Scientist: At this site, a helix glycine on the target hydrogen-bonds to the binder, backbone to backbone. The target is a two-component system response regulator from Alphaproteobacteria, possibly just one domain of it, and the design is a 70-residue minibinder.

Target sequence: MAKEYDISKISFLIIDDNRYMRRIVNSALKGFGVSKLFEASDAAEGFELFRTQMIDIIIVDYKMPTLDGVEFVQLVRTARDSPNPYVPIIMLSAYTNRATVEHARDAGITEFLSKPISAKSLFLYIVATLEHPRNFIRSPGYFGPDRRRKDDTAYKGPERRKSAPSL

Starting binder: QGEEGEEGEEERAFRLQLSLQKHQVKLEGIQLYYKNKEEFSRRAAALIASAEPEVAAVLRREAAEYLARQ

Co-folded model of the target and the binder:
């Protein structure tokens, strides 16, 4: 367990059209000591905040009207006016089938987190992002984190139950 | 402040349930990040003070149980 960072200096952007979900994520982050927090109710507002503010981590919902979460990720990774195409992106989704997860990963997300979220699962992914930043890969049709390692988020402590259940 | 005299029992219970969930998530976040017992206690106390009485009672119990296991 290593706090090699000051989380109060890390800025977060939450993008989710569901006000209740934004409040839950906001509450969890504030419990972790986050003090630099930006919120958007849609992808266009989210991208404007991303362009104009210093954002260290994005948390974006998968399903949103008009421009969905995957399309938002693609914009971040590929748009000419993206200020940081390397930004870590944690995607939240109630839709956890394999096709959905693969679609999000192909767009260049950093981590995929299923709803309902818990403070612990969100905390663990944030810590992994900050302590083990991923190298980026560019290939035909892809720009995003290196996806070849499945255990990249494993922790070297007493936490033994982060992996998917064996059942 | 709004007027509270017209809130039904079901609506009040639902509103308290949502408030409880939000506060419990924040308390869990405090537990995960602040490992020093004095710092945890100070932040937990502030959270409890901001909550409705019914929510505060639950949070107080949960914070005490957490501290007892540390």
């Amino acid at each position: 367990m290593a706090k090699e960072y000051d989380i109060s200096k890390i800025s977060f952007l939450i993008i989710d059209d569901n006000r209740y979900m934004r409040r839950i994520v906001n509450s969890a982050l504030k419990g972790f000591g986050v003090s630099k927090l930006f919120e958007a109710s849609d992808a266009a507002e989210g991208f404007e905040l991303f362009r104009t503010q210093m954002i260290d981590i994005i948390i974006v919902d998968y399903k949103m009207p008009t421009l969905d979460g995957v399309e938002f990720v693609q914009l971040v990774r590929t748009a000419r006016d993206s200020p940081n195409p390397y930004v870590p992106i944690i995607m939240l989704s109630a839709y956890t089938n394999r096709a959905t997860v693969e679609h999000a990963r192909d767009a260049g997300i950093t981590e995929f987190l299923s709803k309902p979220i818990s403070a612990k699962s969100l905390f663990l992914y944030i810590v992994a992002t900050l302590e083990h930043p991923r190298n980026f890969i560019r290939s035909p049709g892809y720009f995003g984190p290196d996806r070849r390692r499945k255990d990249d988020t494993a922790y070297k402590g007493p936490e033994r139950r982060k992996s998917a259940p064996s059942l | 402040q709004g007027e509270e005299g017209e809130e039904g029992e079901e609506e009040r219970a639902f509103r308290l349930q949502l408030s409880l969930q939000k506060h419990q998530v924040k308390l869990e976040g405090i537990q995960l990040y602040y490992k020093n017992k004095e710092e945890f206690s100070r932040r937990a106390a502030a959270l409890i003070a901001s909550a409705e009485p019914e929510v505060a009672a639950v949070l107080r119990r949960e914070a005490a149980e957490y501290l007892a296991r540390q």

How do they meet?

Colleague: Mostly through the binder's first helix. Its L18, Q21 and V25 cover target Y20, I24 and A28, its K26 rests against target S27 and K30, and its I30 makes that hydrogen bond with target G31. Binder E28, L32 and Y33 reach a patch including target F32, A119, K120 and F123. All structures here are computed, and every change in binding is a prediction rather than a measurement.

Scientist: The starting binder is our parent sequence, then. Its loop residue Y34 lies against target G33. What does Y34→S do?

Colleague: It is predicted to be severely damaging, and no reliable binding arrangement emerges. The ring may support the end of the binder's helix as well as touching the target, a job serine is probably too small for.

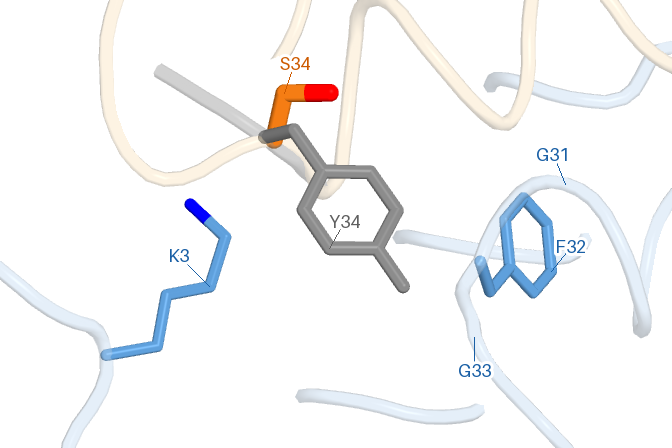
Binder edit Y34→S beside target K3, G31, F32 and G33, with the old side chain gray, the new one orange and target residues blue. Dashes in these pictures mark polar contacts in a single prediction; some don't hold up in repeat predictions, and the text doesn't count them.

Scientist: Binder G29 just grazes target A28, G31, F32 and A119. What about G29→W?

Colleague: This candidate underperforms badly in silico and cannot be placed on the target with confidence. Glycine probably lets the helices approach closely, leaving no room for an indole ring.

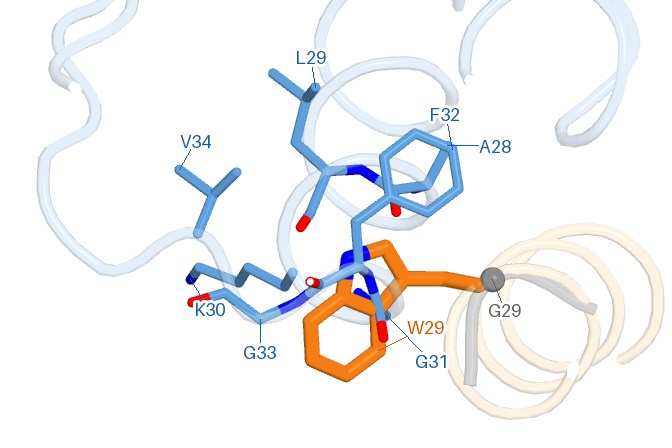
Binder edit G29→W laid onto the parent's pose, with target A28 through V34.

Scientist: Binder K22 has only faint contact with target I24 and S27. How does K22→G fare?

Colleague: It is predicted to be tolerated, with no real change, so the parent sequence stays. Glycine still brushes target S27, and binder V25 gains contact with that serine. The lysine apparently contributes little.

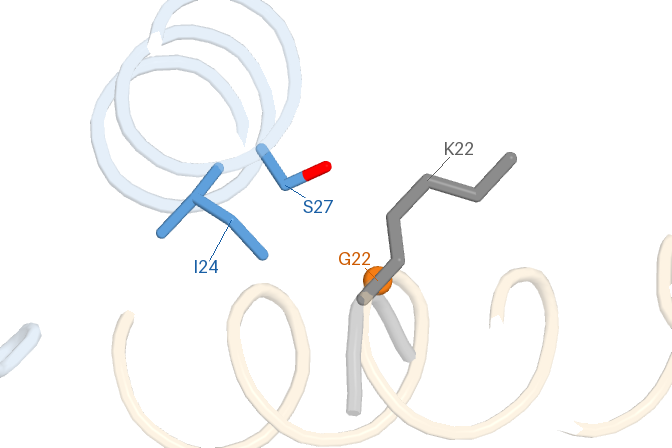
Binder edit K22→G with target I24 and S27.

Scientist: Binder E28 rests on target A119. What happens with E28→F?

Colleague: That is expected to hurt greatly. There is no dependable model of the complex, but a rigid ring may not fit where glutamate does. The negative charge might also suit nearby target K120, although no salt bridge is modelled there.

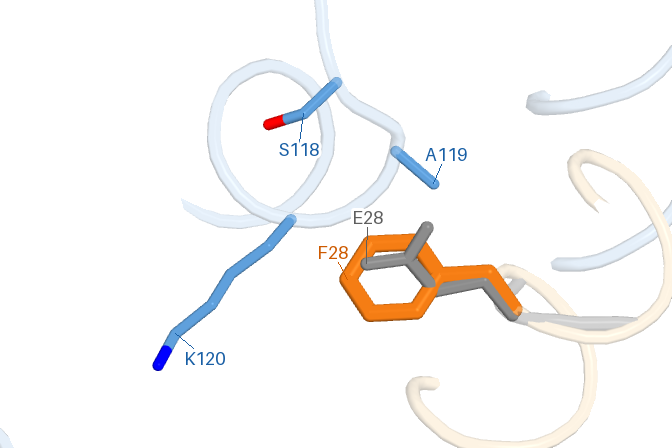
Binder edit E28→F laid onto the parent's pose, with target S118, A119 and K120.

Scientist: Back at binder K22, which skims target I24 and S27, what does K22→E do?

Colleague: It outperforms the parent sequence by a wide margin in silico and is carried forward. E22 lies against target R23 and I24 and forms a salt bridge with the arginine. Elsewhere, binder Q21 loses its hydrogen bond to target Y20, and binder Y34 leaves target G33. Closer packing and a complementary charge probably outweigh those losses.

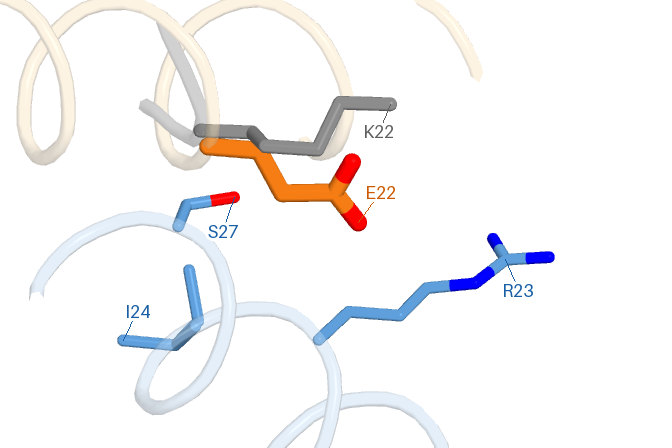
Binder edit K22→E with target R23, I24 and S27.

Scientist: In this new parent sequence, Q21 still touches target I24. What about Q21→I?

Colleague: The edit is predicted to be highly damaging. Isoleucine contacts target I24, A28, I117 and S118, but the binder sits differently. A branched hydrophobic side chain may favor another arrangement at the expense of the wider interface.

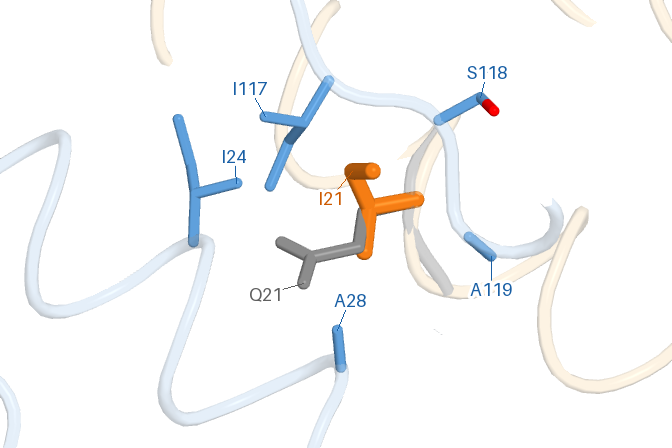
Binder edit Q21→I, with the earlier binder laid onto the new pose beside target I24, A28, I117, S118 and A119.

Scientist: And E28→L, where the binder's glutamate meets target A119?

Colleague: It underperforms heavily in silico, with no trustworthy placement. Since leucine and phenylalanine fare alike, the ring alone is unlikely to be the problem. The position seems to need glutamate's charge, polarity or slender shape.

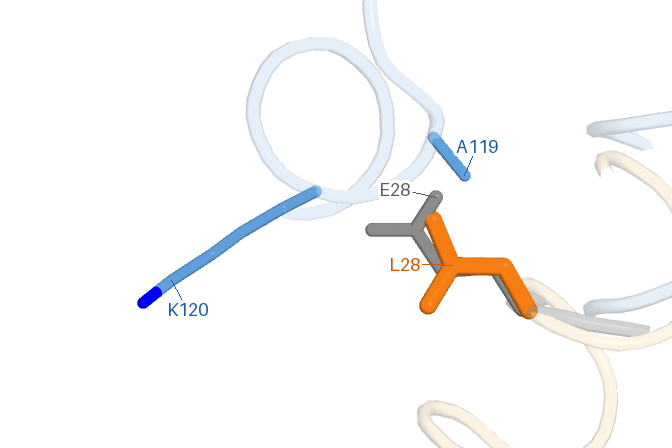
Binder edit E28→L laid onto the parent's pose, with target A119 and K120.

Scientist: How about G29→N, at the binder glycine lightly touching target A28, G31, F32 and A119?

Colleague: Asparagine is expected to hurt severely, and the binding arrangement becomes uncertain. Even a modest polar side chain appears to be too much for this space.

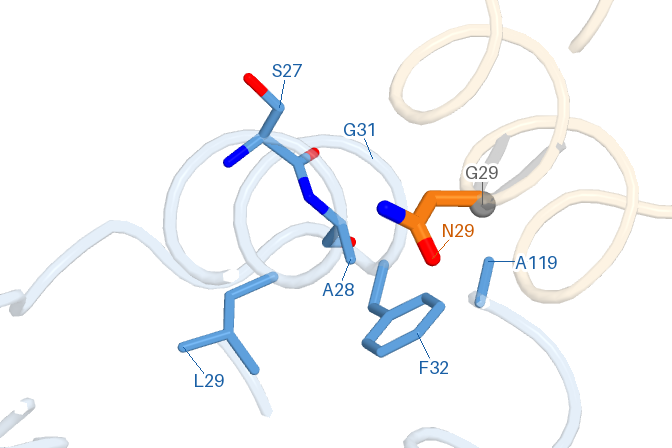
Binder edit G29→N laid onto the parent's pose, with target residues including A28, G31, F32 and A119.

Scientist: Binder E22 touches target I24 and pairs with target R23. What does E22→T do?

Colleague: It is predicted to be tolerated, about level with the parent sequence, which keeps E22. Threonine loses the salt bridge but still contacts both residues, and binder L18 now reaches target R23 too. Packing may therefore make up for the missing charge pair.

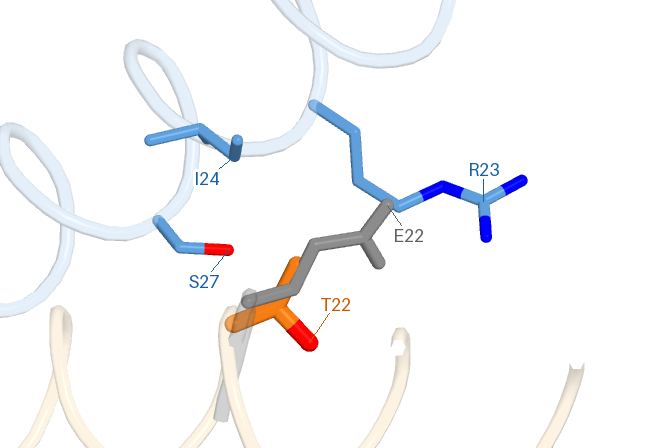
Binder edit E22→T with target R23, I24 and S27.

Scientist: Binder Y33 now sits against target I7, F32 and F123. What comes of Y33→E?

Colleague: That candidate underperforms in silico. Glutamate keeps both phenylalanine contacts and loses target I7, while binder R43 gains hydrogen bonds to the backbone of target K30 and G31. Those probably cannot repay the cost of drawing a charge out of water onto a hydrophobic patch.

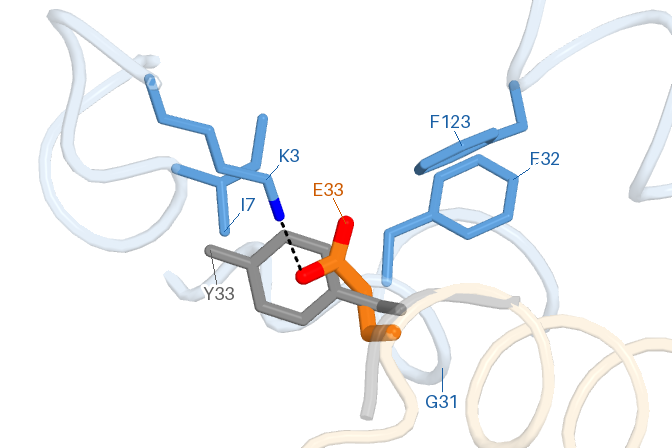
Binder edit Y33→E with target K3, I7, G31, F32 and F123.

Scientist: And Y33→V, starting from the same contacts with target I7, F32 and F123?

Colleague: Valine is predicted to be advantageous, and it joins E22 in the parent sequence. Like glutamate, it touches target F32 and F123 but not I7, so the difference likely lies in chemistry. A compact nonpolar side chain suits the two rings, and reaching target I7 seems unnecessary.

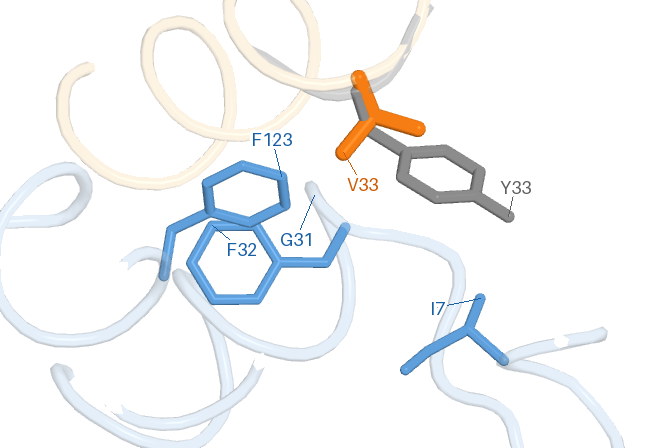
Binder edit Y33→V with target I7, G31, F32 and F123.

Scientist: Binder G29 still only brushes target A28, G31, F32 and A119. How does G29→H do?

Colleague: It is predicted to be very damaging, and no convincing complex results. Tryptophan, asparagine and histidine differ in chemistry but all add bulk, which points to a lack of room. Light contact need not mean a cavity waiting to be filled.

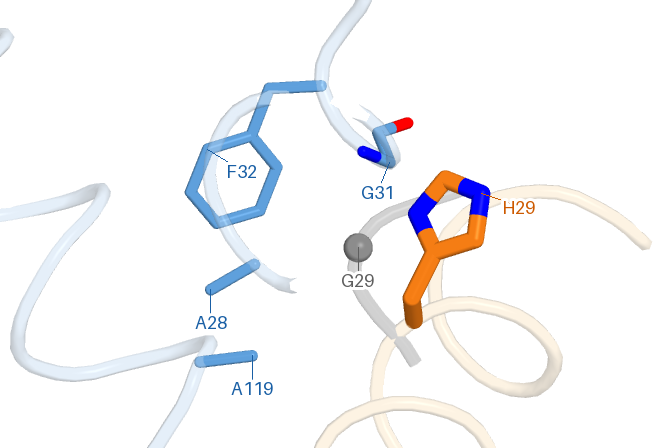
Binder edit G29→H with target A28, G31, F32 and A119.

Scientist: Binder R15 has no consistent contact with the target. What about R15→Q?

Colleague: It is expected neither to help nor to hurt, and R15 stays. Glutamine just grazes target Y20, so the position is probably too peripheral for this edit to matter.

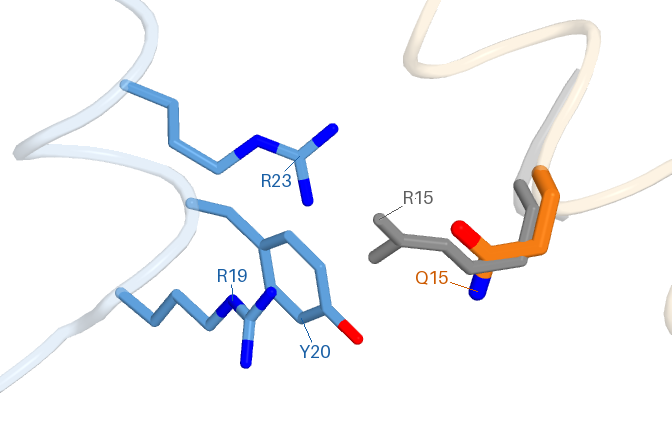
Binder edit R15→Q with target R19, Y20 and R23.

Scientist: What does E22→Q do, given that the binder's glutamate touches target I24 and forms a salt bridge with target R23?

Colleague: It is expected to hurt. Glutamine stays against target R23 but loses both the salt bridge and the contact with target I24. Threonine keeps the latter, which may explain why the two neutral residues differ, though they are judged against different parent sequences.

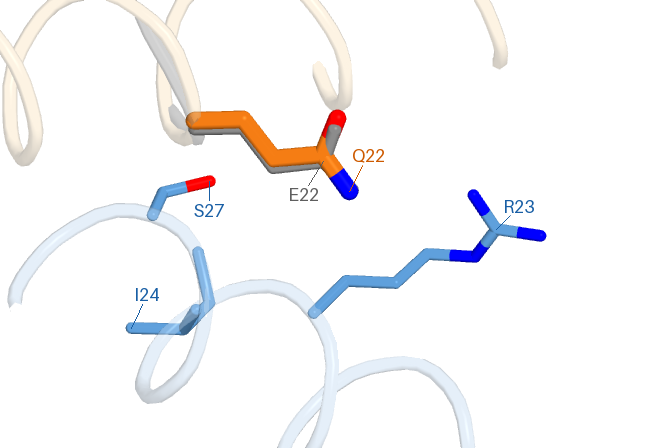
Binder edit E22→Q with target R23, I24 and S27.

Scientist: And E22→R, replacing that same glutamate against target R23 and I24?

Colleague: Arginine underperforms in silico. It touches both residues, and binder Q21 regains its hydrogen bond to target Y20, but a positive charge now sits close to target R23. Repulsion is the likely cost.

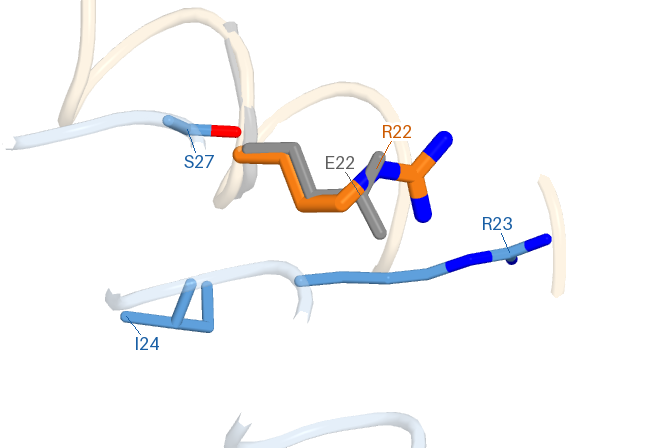
Binder edit E22→R with target R23, I24 and S27.

Scientist: Binder F14 makes glancing contact with target Y20. What happens with F14→L?

Colleague: The edit is predicted to be tolerated, making no appreciable difference, and is not carried forward. Leucine has no lasting target contact, while binder Q21 hydrogen-bonds to target Y20. The phenylalanine ring seems to add little.

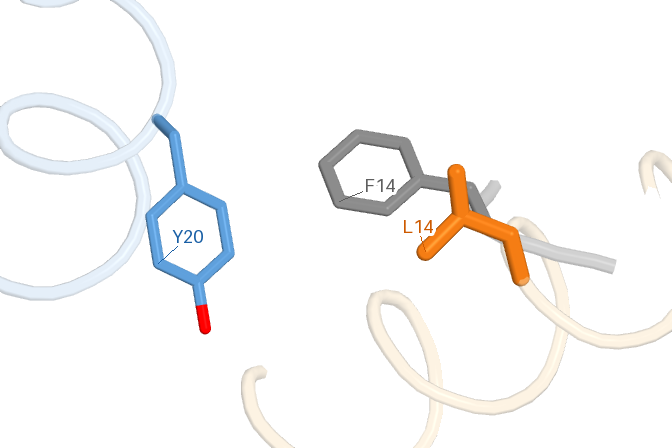
Binder edit F14→L with target Y20.

Scientist: Which candidate ranks highest overall?

Colleague: The one carrying K22→E/Y33→V. It far outperforms the starting binder in silico, and its interface is modelled with confidence.

Final binder: QGEEGEEGEEERAFRLQLSLQEHQVKLEGIQLVYKNKEEFSRRAAALIASAEPEVAAVLRREAAEYLARQ

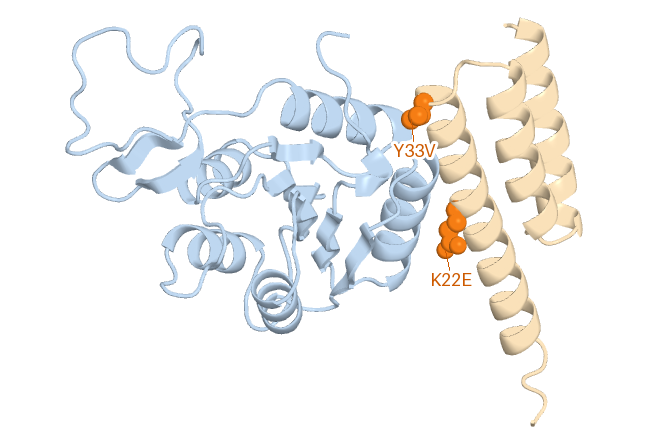
The whole final complex, with the target pale blue, the binder pale orange and the side chains of K22→E/Y33→V as orange spheres.

Scientist: So what does this target want from a binder?

Colleague: The predictions favor a helix lying close against target G31, with glycine at binder position 29 and a backbone hydrogen bond from binder I30. On one side they favor glutamate at binder position 22, facing target R23 and I24, with threonine a tolerated alternative. On the other they favor a compact hydrophobic residue, valine, at binder position 33 against target F32 and F123. Binder L18, V25, K26, I30 and L32 supply further packing, though no candidate tests their side chains.

They also favor keeping binder Q21, E28 and Y34. The final contacts do not explain that tyrosine, which no longer rests on the target and is tested only in the starting binder. The things to avoid on the binder are added bulk at 29, hydrophobic replacements at 21 or 28, a positive charge or glutamine at 22, a negative charge at 33 and serine at 34.